Shaping a minibinder against a bacterial nucleotidyltransferase domain

The starting design is a 72-residue minibinder that lays two helices and their connecting loop against its target, a polymerase beta nucleotidyltransferase domain-containing protein from Lentisphaerae bacterium RIFOXYB12_FULL_65_16. Every structure and binding effect described here is computed, not measured.

Target sequence: MAVSETAIAKSVEILRRCGATRVVLFGSARTDPRQARDLDLACAGLSPRAFLQTVGQLLDEVEVKVDLIDLSAPTPFSRFIEETGTVIYEQRNAPPRN

Starting binder sequence: QRRRREIRRELRELLREARRVYRRLRARGYYDGPQGRNIIRMYRTLRRRYRYLLARDDDDDDDEEEEEEEEQ

Folding the sequences together gives this model.
């Protein structure tokens, strides 16, 4: 089953709803979407609890395999994602004040 | 003392959730790859912290150890 634009949109909505501040698309869904079977996403801004809840919701609600990577840890892989991926969602940095 | 007990309880809950998520990924065959390794690494880090907190207080509560014996 190929990755659809609907699956991407649903995944981003779940991530935003759970509190992610940035979502990065990488892997084959970015470079060859017609043939991608997995949706590779990375996210920032989630606590460990929120991250686990997000993975669970993706399993429940999205019909394709979503590989969700937490960007909180600076690893060579997360640096690679930051350098080569496409940011598809980013929350504004300045929250409303009183 | 209350803050340590609360932190320990939160870590225990996180460990249970991480195990549940990993089992769901494994059941779908999604565990072999970067996401699966990320979850396993997170679980091991949380478990190490939990055991450290138990060793500093009173370590009668070791139920989380059983999970390693089941996984191969």
């Amino acid at each position: 089953m190929a990755v659809s634009e609907t699956a991407i949109a649903k995944s981003v909505e779940i991530l935003r709803r759970c509190g992610a501040t940035r979502v990065v698309l990488f892997g084959s869904a970015r470079t060859d979407p017609r043939q991608a079977r997995d949706l590779d996403l990375a996210c920032a801004g989630l606590s460990p609890r929120a991250f686990l809840q997000t993975v669970g919701q993706l399993l429940d609600e999205v019909e394709v395999k979503v590989d969700l990577i937490d960007l909180s840890a600076p690893t060579p892989f997360s640096r690679f994602i930051e350098e080569t991926g496409t940011v598809i969602y980013e929350q504004r940095n300045a929250p409303p004040r009183n | 003392q209350r803050r340590r007990r609360e932190i320990r309880r939160e870590l225990r809950e996180l460990l249970r959730e991480a195990r549940r998520v990993y089992r769901r990924l494994r059941a779908r065959g999604y565990y072999d790859g970067p996401q699966g390794r990320n979850i396993i690494r997170m679980y091991r880090t949380l478990r190490r912290r939990y055991r450290y907190l138990l060793a500093r207080d009173d370590d009668d509560d070791d139920d989380e150890e059983e999970e390693e014996e089941e996984e191969q």

The binder's first helix follows a target helix, with Glu17, Ala18, Val21 and Leu25 covering a hydrophobic strip formed by target Leu52, Val55 and Leu59. Salt bridges flank the strip, joining binder Glu13 to target Arg49 and binder Arg24 to target Asp60. The binder's loop contributes Tyr30, and its second helix reaches target Phe51 and a target strand carrying Asp67 and Leu68. Each variant is compared with the reference, the best design so far, which at first is this one. All edits are to the binder.

Problem: Binder Leu25 rests against target Val55 and Leu59. What does L25S do?

Solution: Predicted binding is weaker, and the binder cannot be placed reliably on the target. A small polar serine probably leaves this part of the hydrophobic strip poorly covered. Leu25 stays.

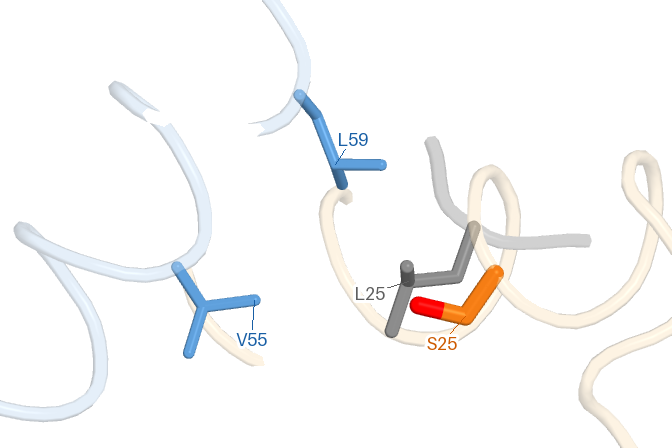
L25S beside target Val55 and Leu59, with the old side chain gray, the new one orange and target residues blue. Each close-up shows one of several predicted models, with close polar atoms joined by dashes; the discussion ignores those that don't recur across predictions.

Problem: Binder Leu14 touches target Arg49, and binder Glu17 touches target Leu52. Binder Arg24 lies along target Gly56 and Leu59, hydrogen bonds to the Gly56 backbone and pairs with Asp60. How does L14S/E17R/R24A fare?

Solution: It scores below the reference and is dropped. Its position on the target is uncertain, so new contacts cannot be read. Losing the Arg24 interactions is a plausible cause, but the three edits cannot be separated.

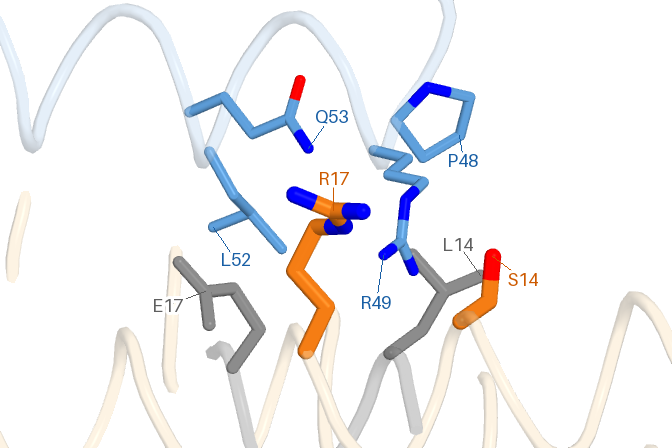
L14S/E17R overlaid on the reference pose, with target Pro48, Arg49, Leu52 and Gln53.

Problem: Asp32, in the binder's loop, only grazes target Lys65. What follows from D32S?

Solution: The edit is predicted to be tolerated, with no clear gain, and is not carried forward. Ser32 makes no lasting contact with the target. The aspartate apparently contributes little, despite the opposite charge nearby.

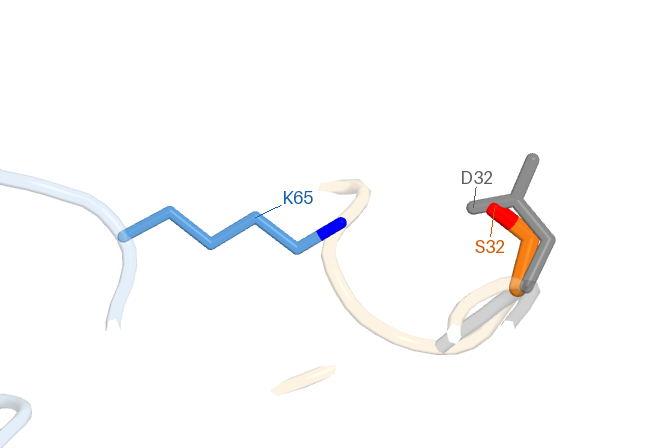
D32S near target Lys65.

Problem: Gln35, early in the binder's second helix, leans on target Asp67 and Leu68. What is the effect of Q35T?

Solution: Predicted affinity increases greatly, and this variant becomes the reference. Thr35 touches target Val55 and hydrogen bonds to the backbone of target Leu68. Its short branched side chain seems suited to the junction of helix and strand, offering a methyl group to one and a hydroxyl to the other.

Other contacts shift too. Binder Asn38 gains target Phe51, binder Met42 gains target Pro48, and binder Ile39 moves from target Phe51 to Leu52, suggesting that the second helix reseats. Binder Leu25 and Pro34 lose target Val55 and Phe77, respectively.

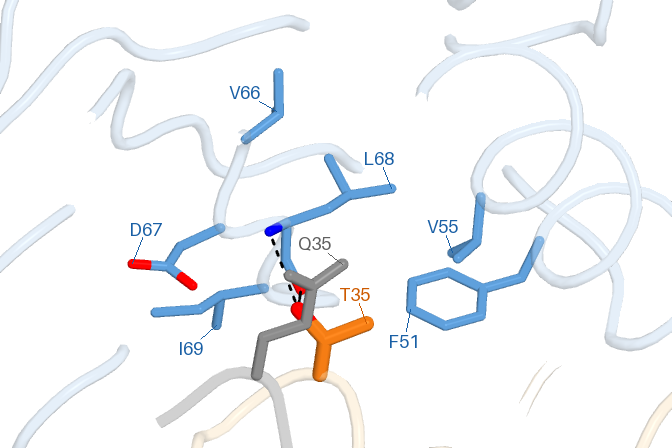
Q35T among target Phe51, Val55, Asp67 and Leu68.

Problem: Binder Pro34 now sits against target Ile69. How does P34R compare?

Solution: The predicted effect is positive, and the edit is kept. Arg34 lies across target Asp67, Ile69 and Phe77, and its backbone hydrogen bonds to Asp67. Binder Thr35 also gains backbone and side-chain hydrogen bonds to that aspartate. Proline lacks a backbone NH, so replacing it probably lets the start of the helix engage the carboxylate, while the long arginine adds surface contact.

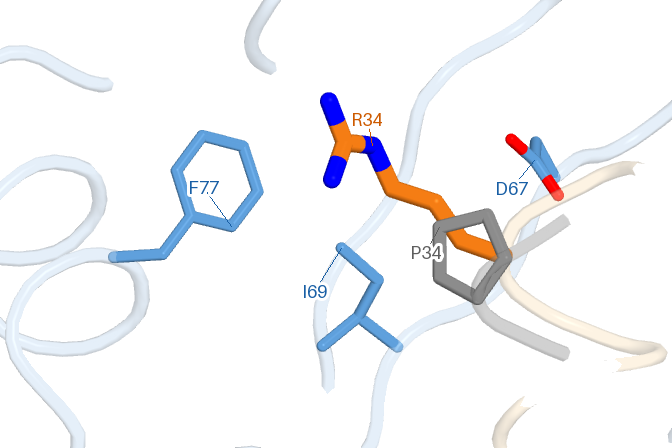
P34R with target Asp67, Ile69 and Phe77.

Problem: Binder Glu13 forms a salt bridge with target Arg49. What happens with E13Q?

Solution: Predicted binding is essentially unchanged, so the reference keeps Glu13. Gln13 just brushes target Arg49, while binder Arg34 gains a salt bridge to target Asp67. The original bridge may be worth little, as is common for exposed charge pairs, or the new one may offset its loss.

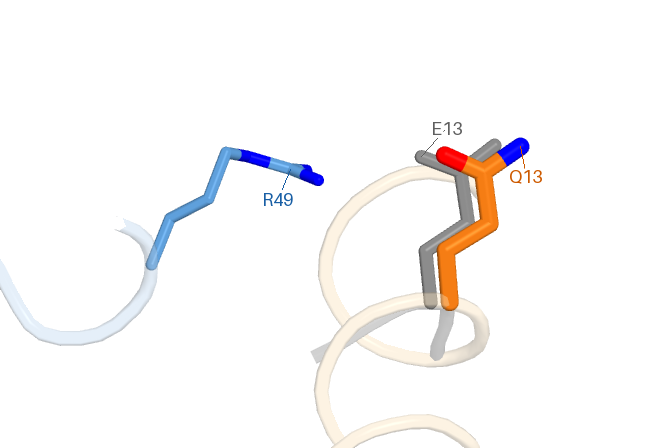
E13Q beside target Arg49.

Problem: Binder Arg24 hydrogen bonds to the backbone of target Gly56, touches Leu59 and pairs with Asp60. Where does R24D rank?

Solution: It scores far below the reference. Asp24 retains only a glancing contact with target Leu59. Aspartate is short and cannot donate the hydrogen bond, and its charge probably repels target Asp60. Arg24 stays.

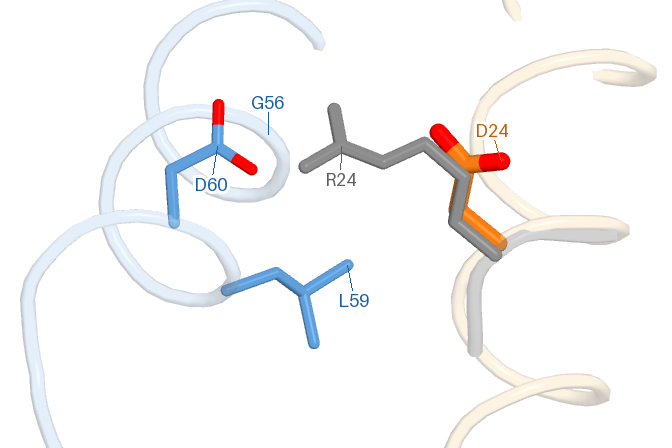
R24D with target Gly56, Leu59 and Asp60.

Problem: Binder Arg8 has no persistent target contact, Glu17 lies on target Leu52, and binder Gly33 skims target Lys65 and Asp67. What does R8M/E17L/G33T do?

Solution: The combination is predicted to be advantageous, and all three edits enter the reference. Met8 remains unengaged, Leu17 meets target Leu52, and Thr33 is as marginal as the glycine. Binder Arg24 gains packing against target Gly56 and binder Arg34 a salt bridge to target Asp67, while binder Arg28 loses its packing against target Leu59. Leucine is a plausible improvement over glutamate beside a hydrophobic residue, but no variant isolates that edit.

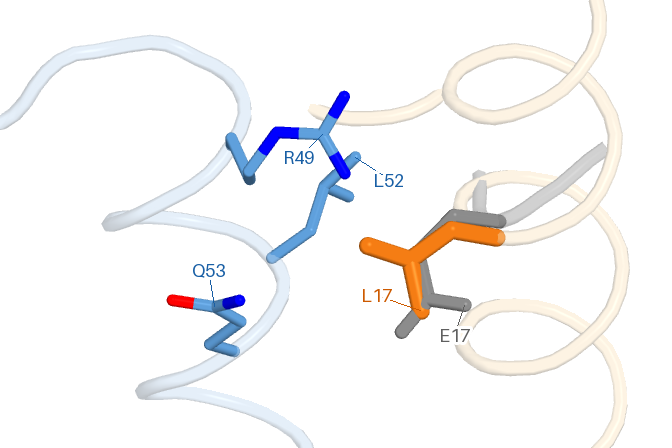
E17L near target Arg49, Leu52 and Gln53.

Problem: Binder Ile39 presses against target Leu52. What comes of I39V, which removes one carbon?

Solution: Predicted affinity decreases sharply, and Ile39 stays. Val39 still touches target Leu52, so the contacts do not explain the drop. The extra carbon may fill space that valine leaves empty.

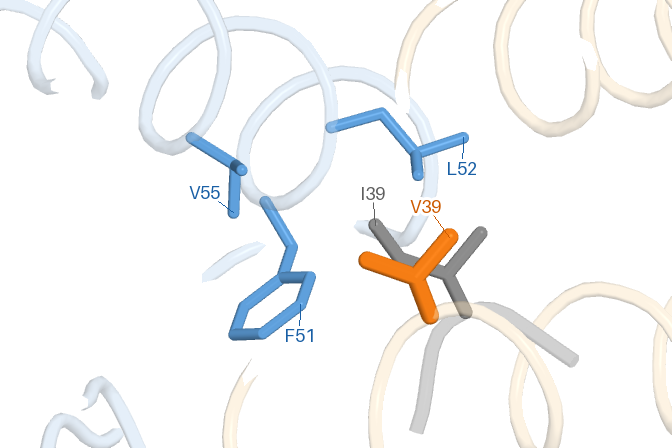
I39V with target Phe51, Leu52 and Val55.

Problem: Tyr30, in the binder's loop, lies against target Leu59 and Lys65. How does Y30D fare?

Solution: The predicted effect is negative, and the edit is dropped. Asp30 keeps target Lys65 but loses Leu59. Binder Arg28 settles against that leucine and hydrogen bonds to the backbone of target Val62 and Glu63, without making up the difference. The aromatic ring probably serves this end of the hydrophobic strip better than a charge does.

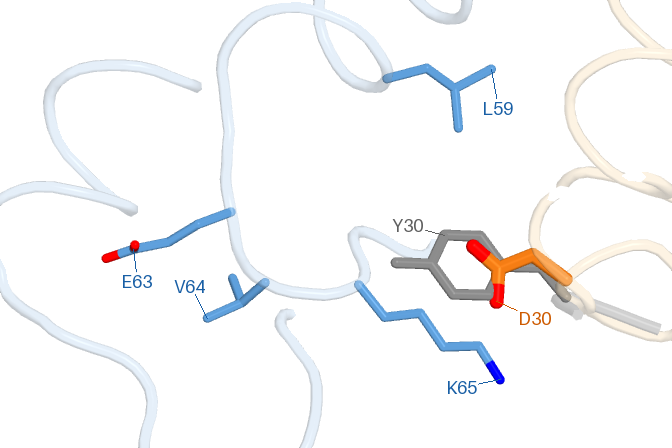
Y30D among target Leu59, Glu63, Val64 and Lys65.

Problem: Binder Leu14, Leu17 and Val21 contact target Arg49, Leu52 and Val55, respectively. What is the effect of L14F/L17K/V21A?

Solution: Predicted binding is much weaker, no dependable arrangement of the complex emerges, and the reference stands. Added bulk at 14, a charge at 17 and a smaller side chain at 21 could each disturb the first helix's fit.

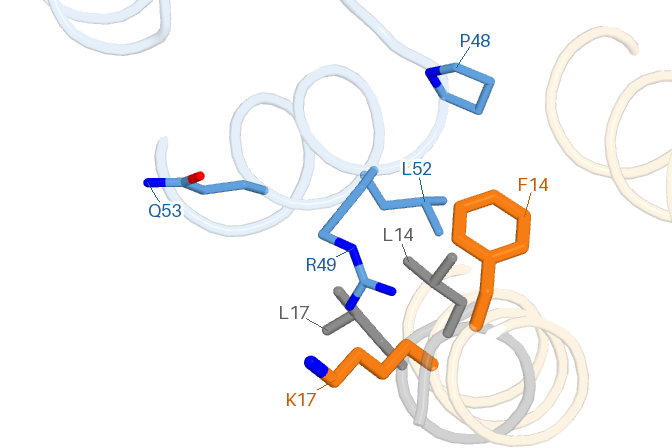
L14F/L17K with target Pro48, Arg49, Leu52 and Gln53.

Problem: Binder Arg20 makes no regular contact, Tyr30 touches target Leu59 and Lys65, and binder Ile39 touches target Leu52. Where does R20T/Y30L/I39V rank?

Solution: This variant scores far below the reference and is set aside. Thr20 stays unengaged, Leu30 holds only target Lys65, and Val39 keeps target Leu52, while binder Arg28 moves against target Leu59. I39V alone causes a large predicted loss and could account for this one, leaving the other two edits hard to judge.

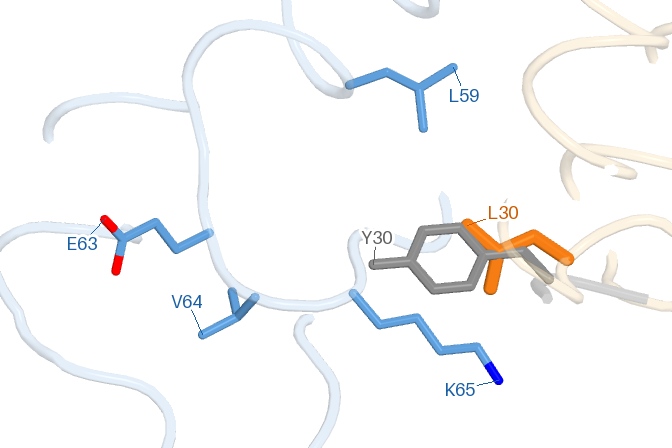
Y30L among target Leu59, Glu63, Val64 and Lys65.

Problem: Binder Leu14 meets target Arg49, and binder Ala18 meets target Leu52. Binder Thr35 touches target Val55 and hydrogen bonds to Asp67 and Leu68. What happens with L14Q/A18L/T35W?

Solution: The set is predicted to be very damaging and is not kept. Gln14 and Leu18 both contact target Leu52, and Trp35 spreads over target Val55, Leu59, Lys65, Val66 and Asp67. However, the Thr35 hydrogen bonds vanish, along with the backbone bond from binder Arg34 and the packing of binder Arg24. Broader contact apparently cannot replace a close polar fit, although any of the edits may contribute.

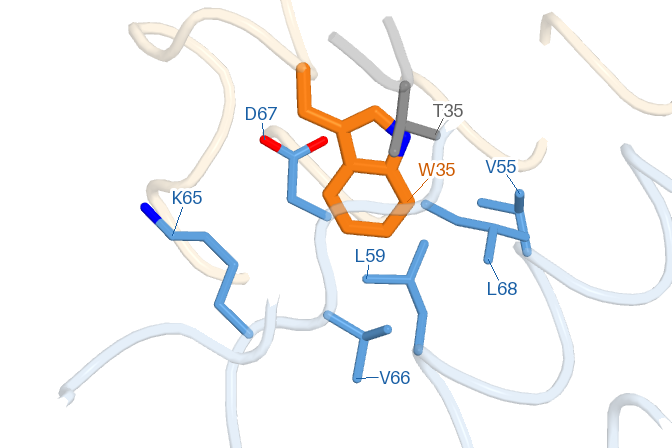
T35W with target Val55, Leu59 and Lys65 through Leu68.

Problem: Binder Val21 sits on target Val55. What does V21Y do?

Solution: Predicted affinity decreases, so Val21 stays. Tyr21 contacts target Leu52 and Gly56 instead. Binder Leu17 loses target Leu52, and binder Arg24 loses its hydrogen bond and packing at target Gly56. The large ring seems to crowd out its neighbors.

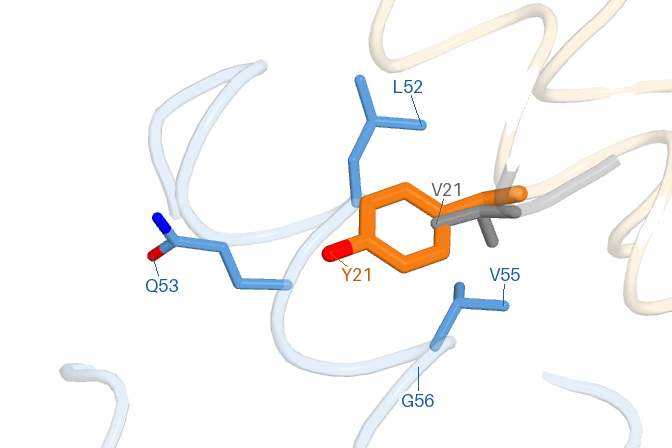
V21Y near target Leu52, Gln53, Val55 and Gly56.

Problem: Binder Asn38 rests on target Phe51. How does N38V compare?

Solution: It scores about level with the reference, which keeps Asn38. Val38 retains target Phe51 and adds Ile69, but the added hydrophobic contact brings no evident benefit. This position appears to accept either a polar or a nonpolar side chain of modest size.

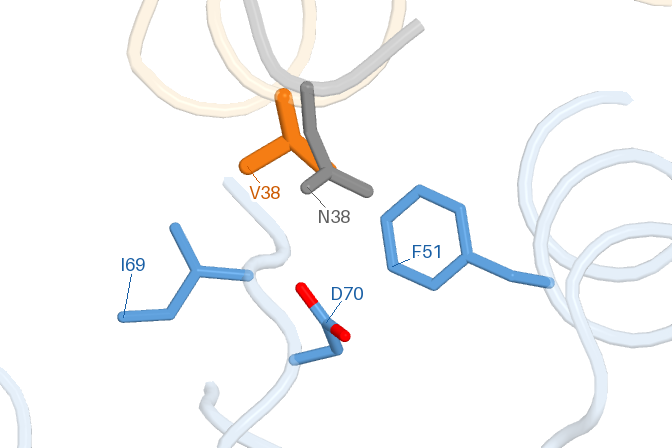
N38V with target Phe51, Ile69 and Asp70.

Problem: Binder Thr35 touches target Val55 and hydrogen bonds to target Asp67 and Leu68. What follows from T35F alone?

Solution: The predicted effect is strongly negative, and the binder's placement becomes uncertain. Phenylalanine has no hydroxyl, and its bulk probably holds the helix away from the strand, a reading that also fits the tryptophan variant. Thr35 stays.

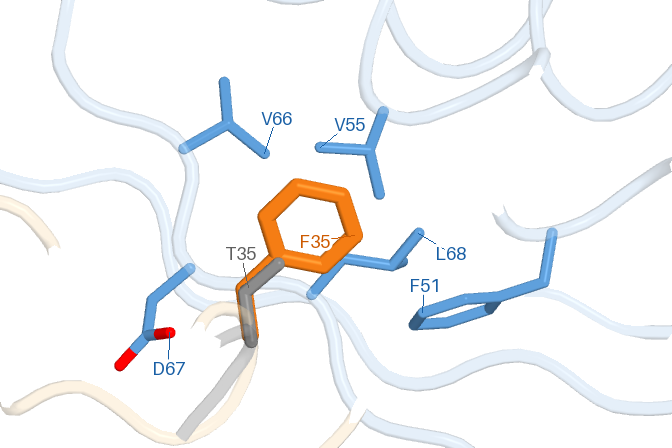
T35F overlaid on the reference pose, with target Phe51, Val55 and Val66 through Leu68.

Problem: Binder Met42 nestles against target Pro48, Phe51 and Leu52. What is the effect of M42Q?

Solution: Predicted binding is far weaker, and the edit is dropped. Gln42 hardly reaches target Phe51 and Leu52, and binder Asn38 loses its contact with target Phe51. Glutamine resembles methionine in length, so its polar amide is the likely mismatch with this hydrophobic patch.

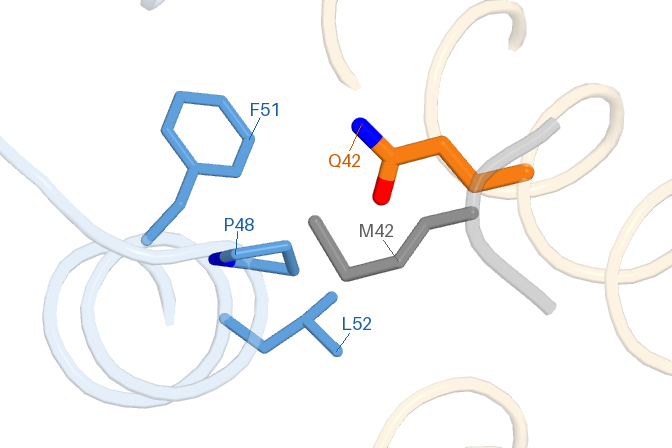
M42Q beside target Pro48, Phe51 and Leu52.

Problem: Binder Ala18 lies against target Leu52. How does A18Y fare?

Solution: The edit is predicted to be highly damaging, and Ala18 stays. Tyr18 still touches target Leu52, but binder Leu14 loses target Arg49, binder Arg24 its hydrogen bond to target Gly56, and binder Arg34 its packing against target Asp67. New contacts around the binder's loop, including a salt bridge from Asp32 to target Lys65, do not compensate. The ring probably wedges apart helices that alanine lets sit close.

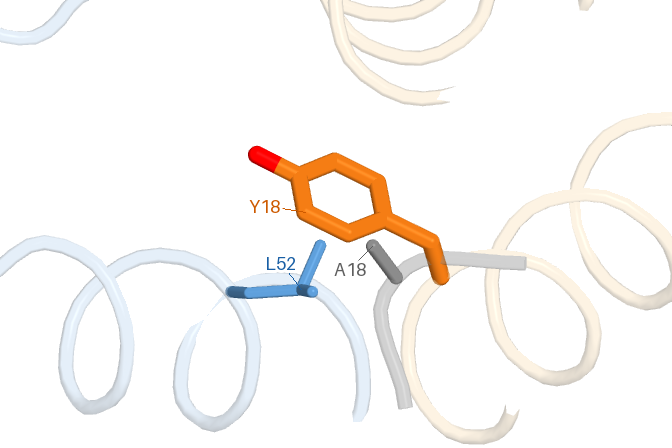
A18Y beside target Leu52.

The best design overall carries R8M/E17L/G33T/P34R/Q35T. Its predicted binding is far stronger than that of the starting design, and its interface is modelled with confidence.

Final binder sequence: QRRRREIMRELRELLRLARRVYRRLRARGYYDTRTGRNIIRMYRTLRRRYRYLLARDDDDDDDEEEEEEEEQ

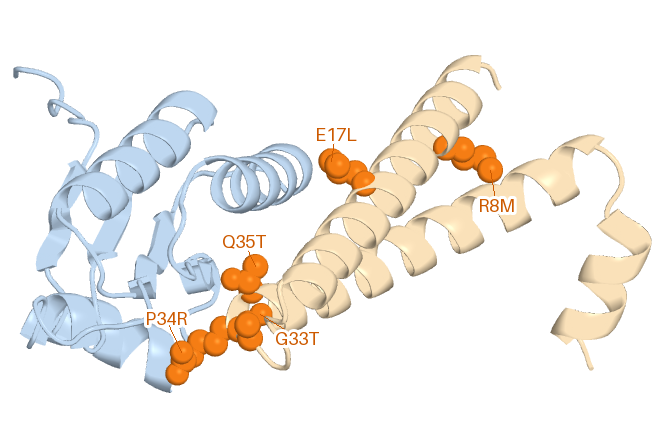
The final complex, with the target pale blue, the binder pale orange and side chains that differ from the start as orange spheres.

The predictions favor a binder that covers the target's hydrophobic helix face with closely sized side chains. On the binder's first helix, that means a small Ala18 and a compact Val21, flanked by Leu17 and Leu25, over target Leu52, Val55 and Leu59. Binder Tyr30 extends the cover from the loop. On the second helix, Ile39 meets target Leu52 and Met42 fills the patch around target Pro48 and Phe51.

They also favor polar anchors beside that surface. Binder Arg24 supplies a long, positive side chain for target Asp60 and the Gly56 backbone. Binder Arg34 and Thr35 present backbone NH groups and a small hydroxyl-bearing side chain to target Asp67 and Leu68. Binder positions 13, 32 and 38 tolerate the edits tried. The predictions disfavor aromatic bulk at binder positions 18, 21 and 35, aspartate at 24 or 30, polar replacements at 25 and 42, and even the small step from isoleucine to valine at 39.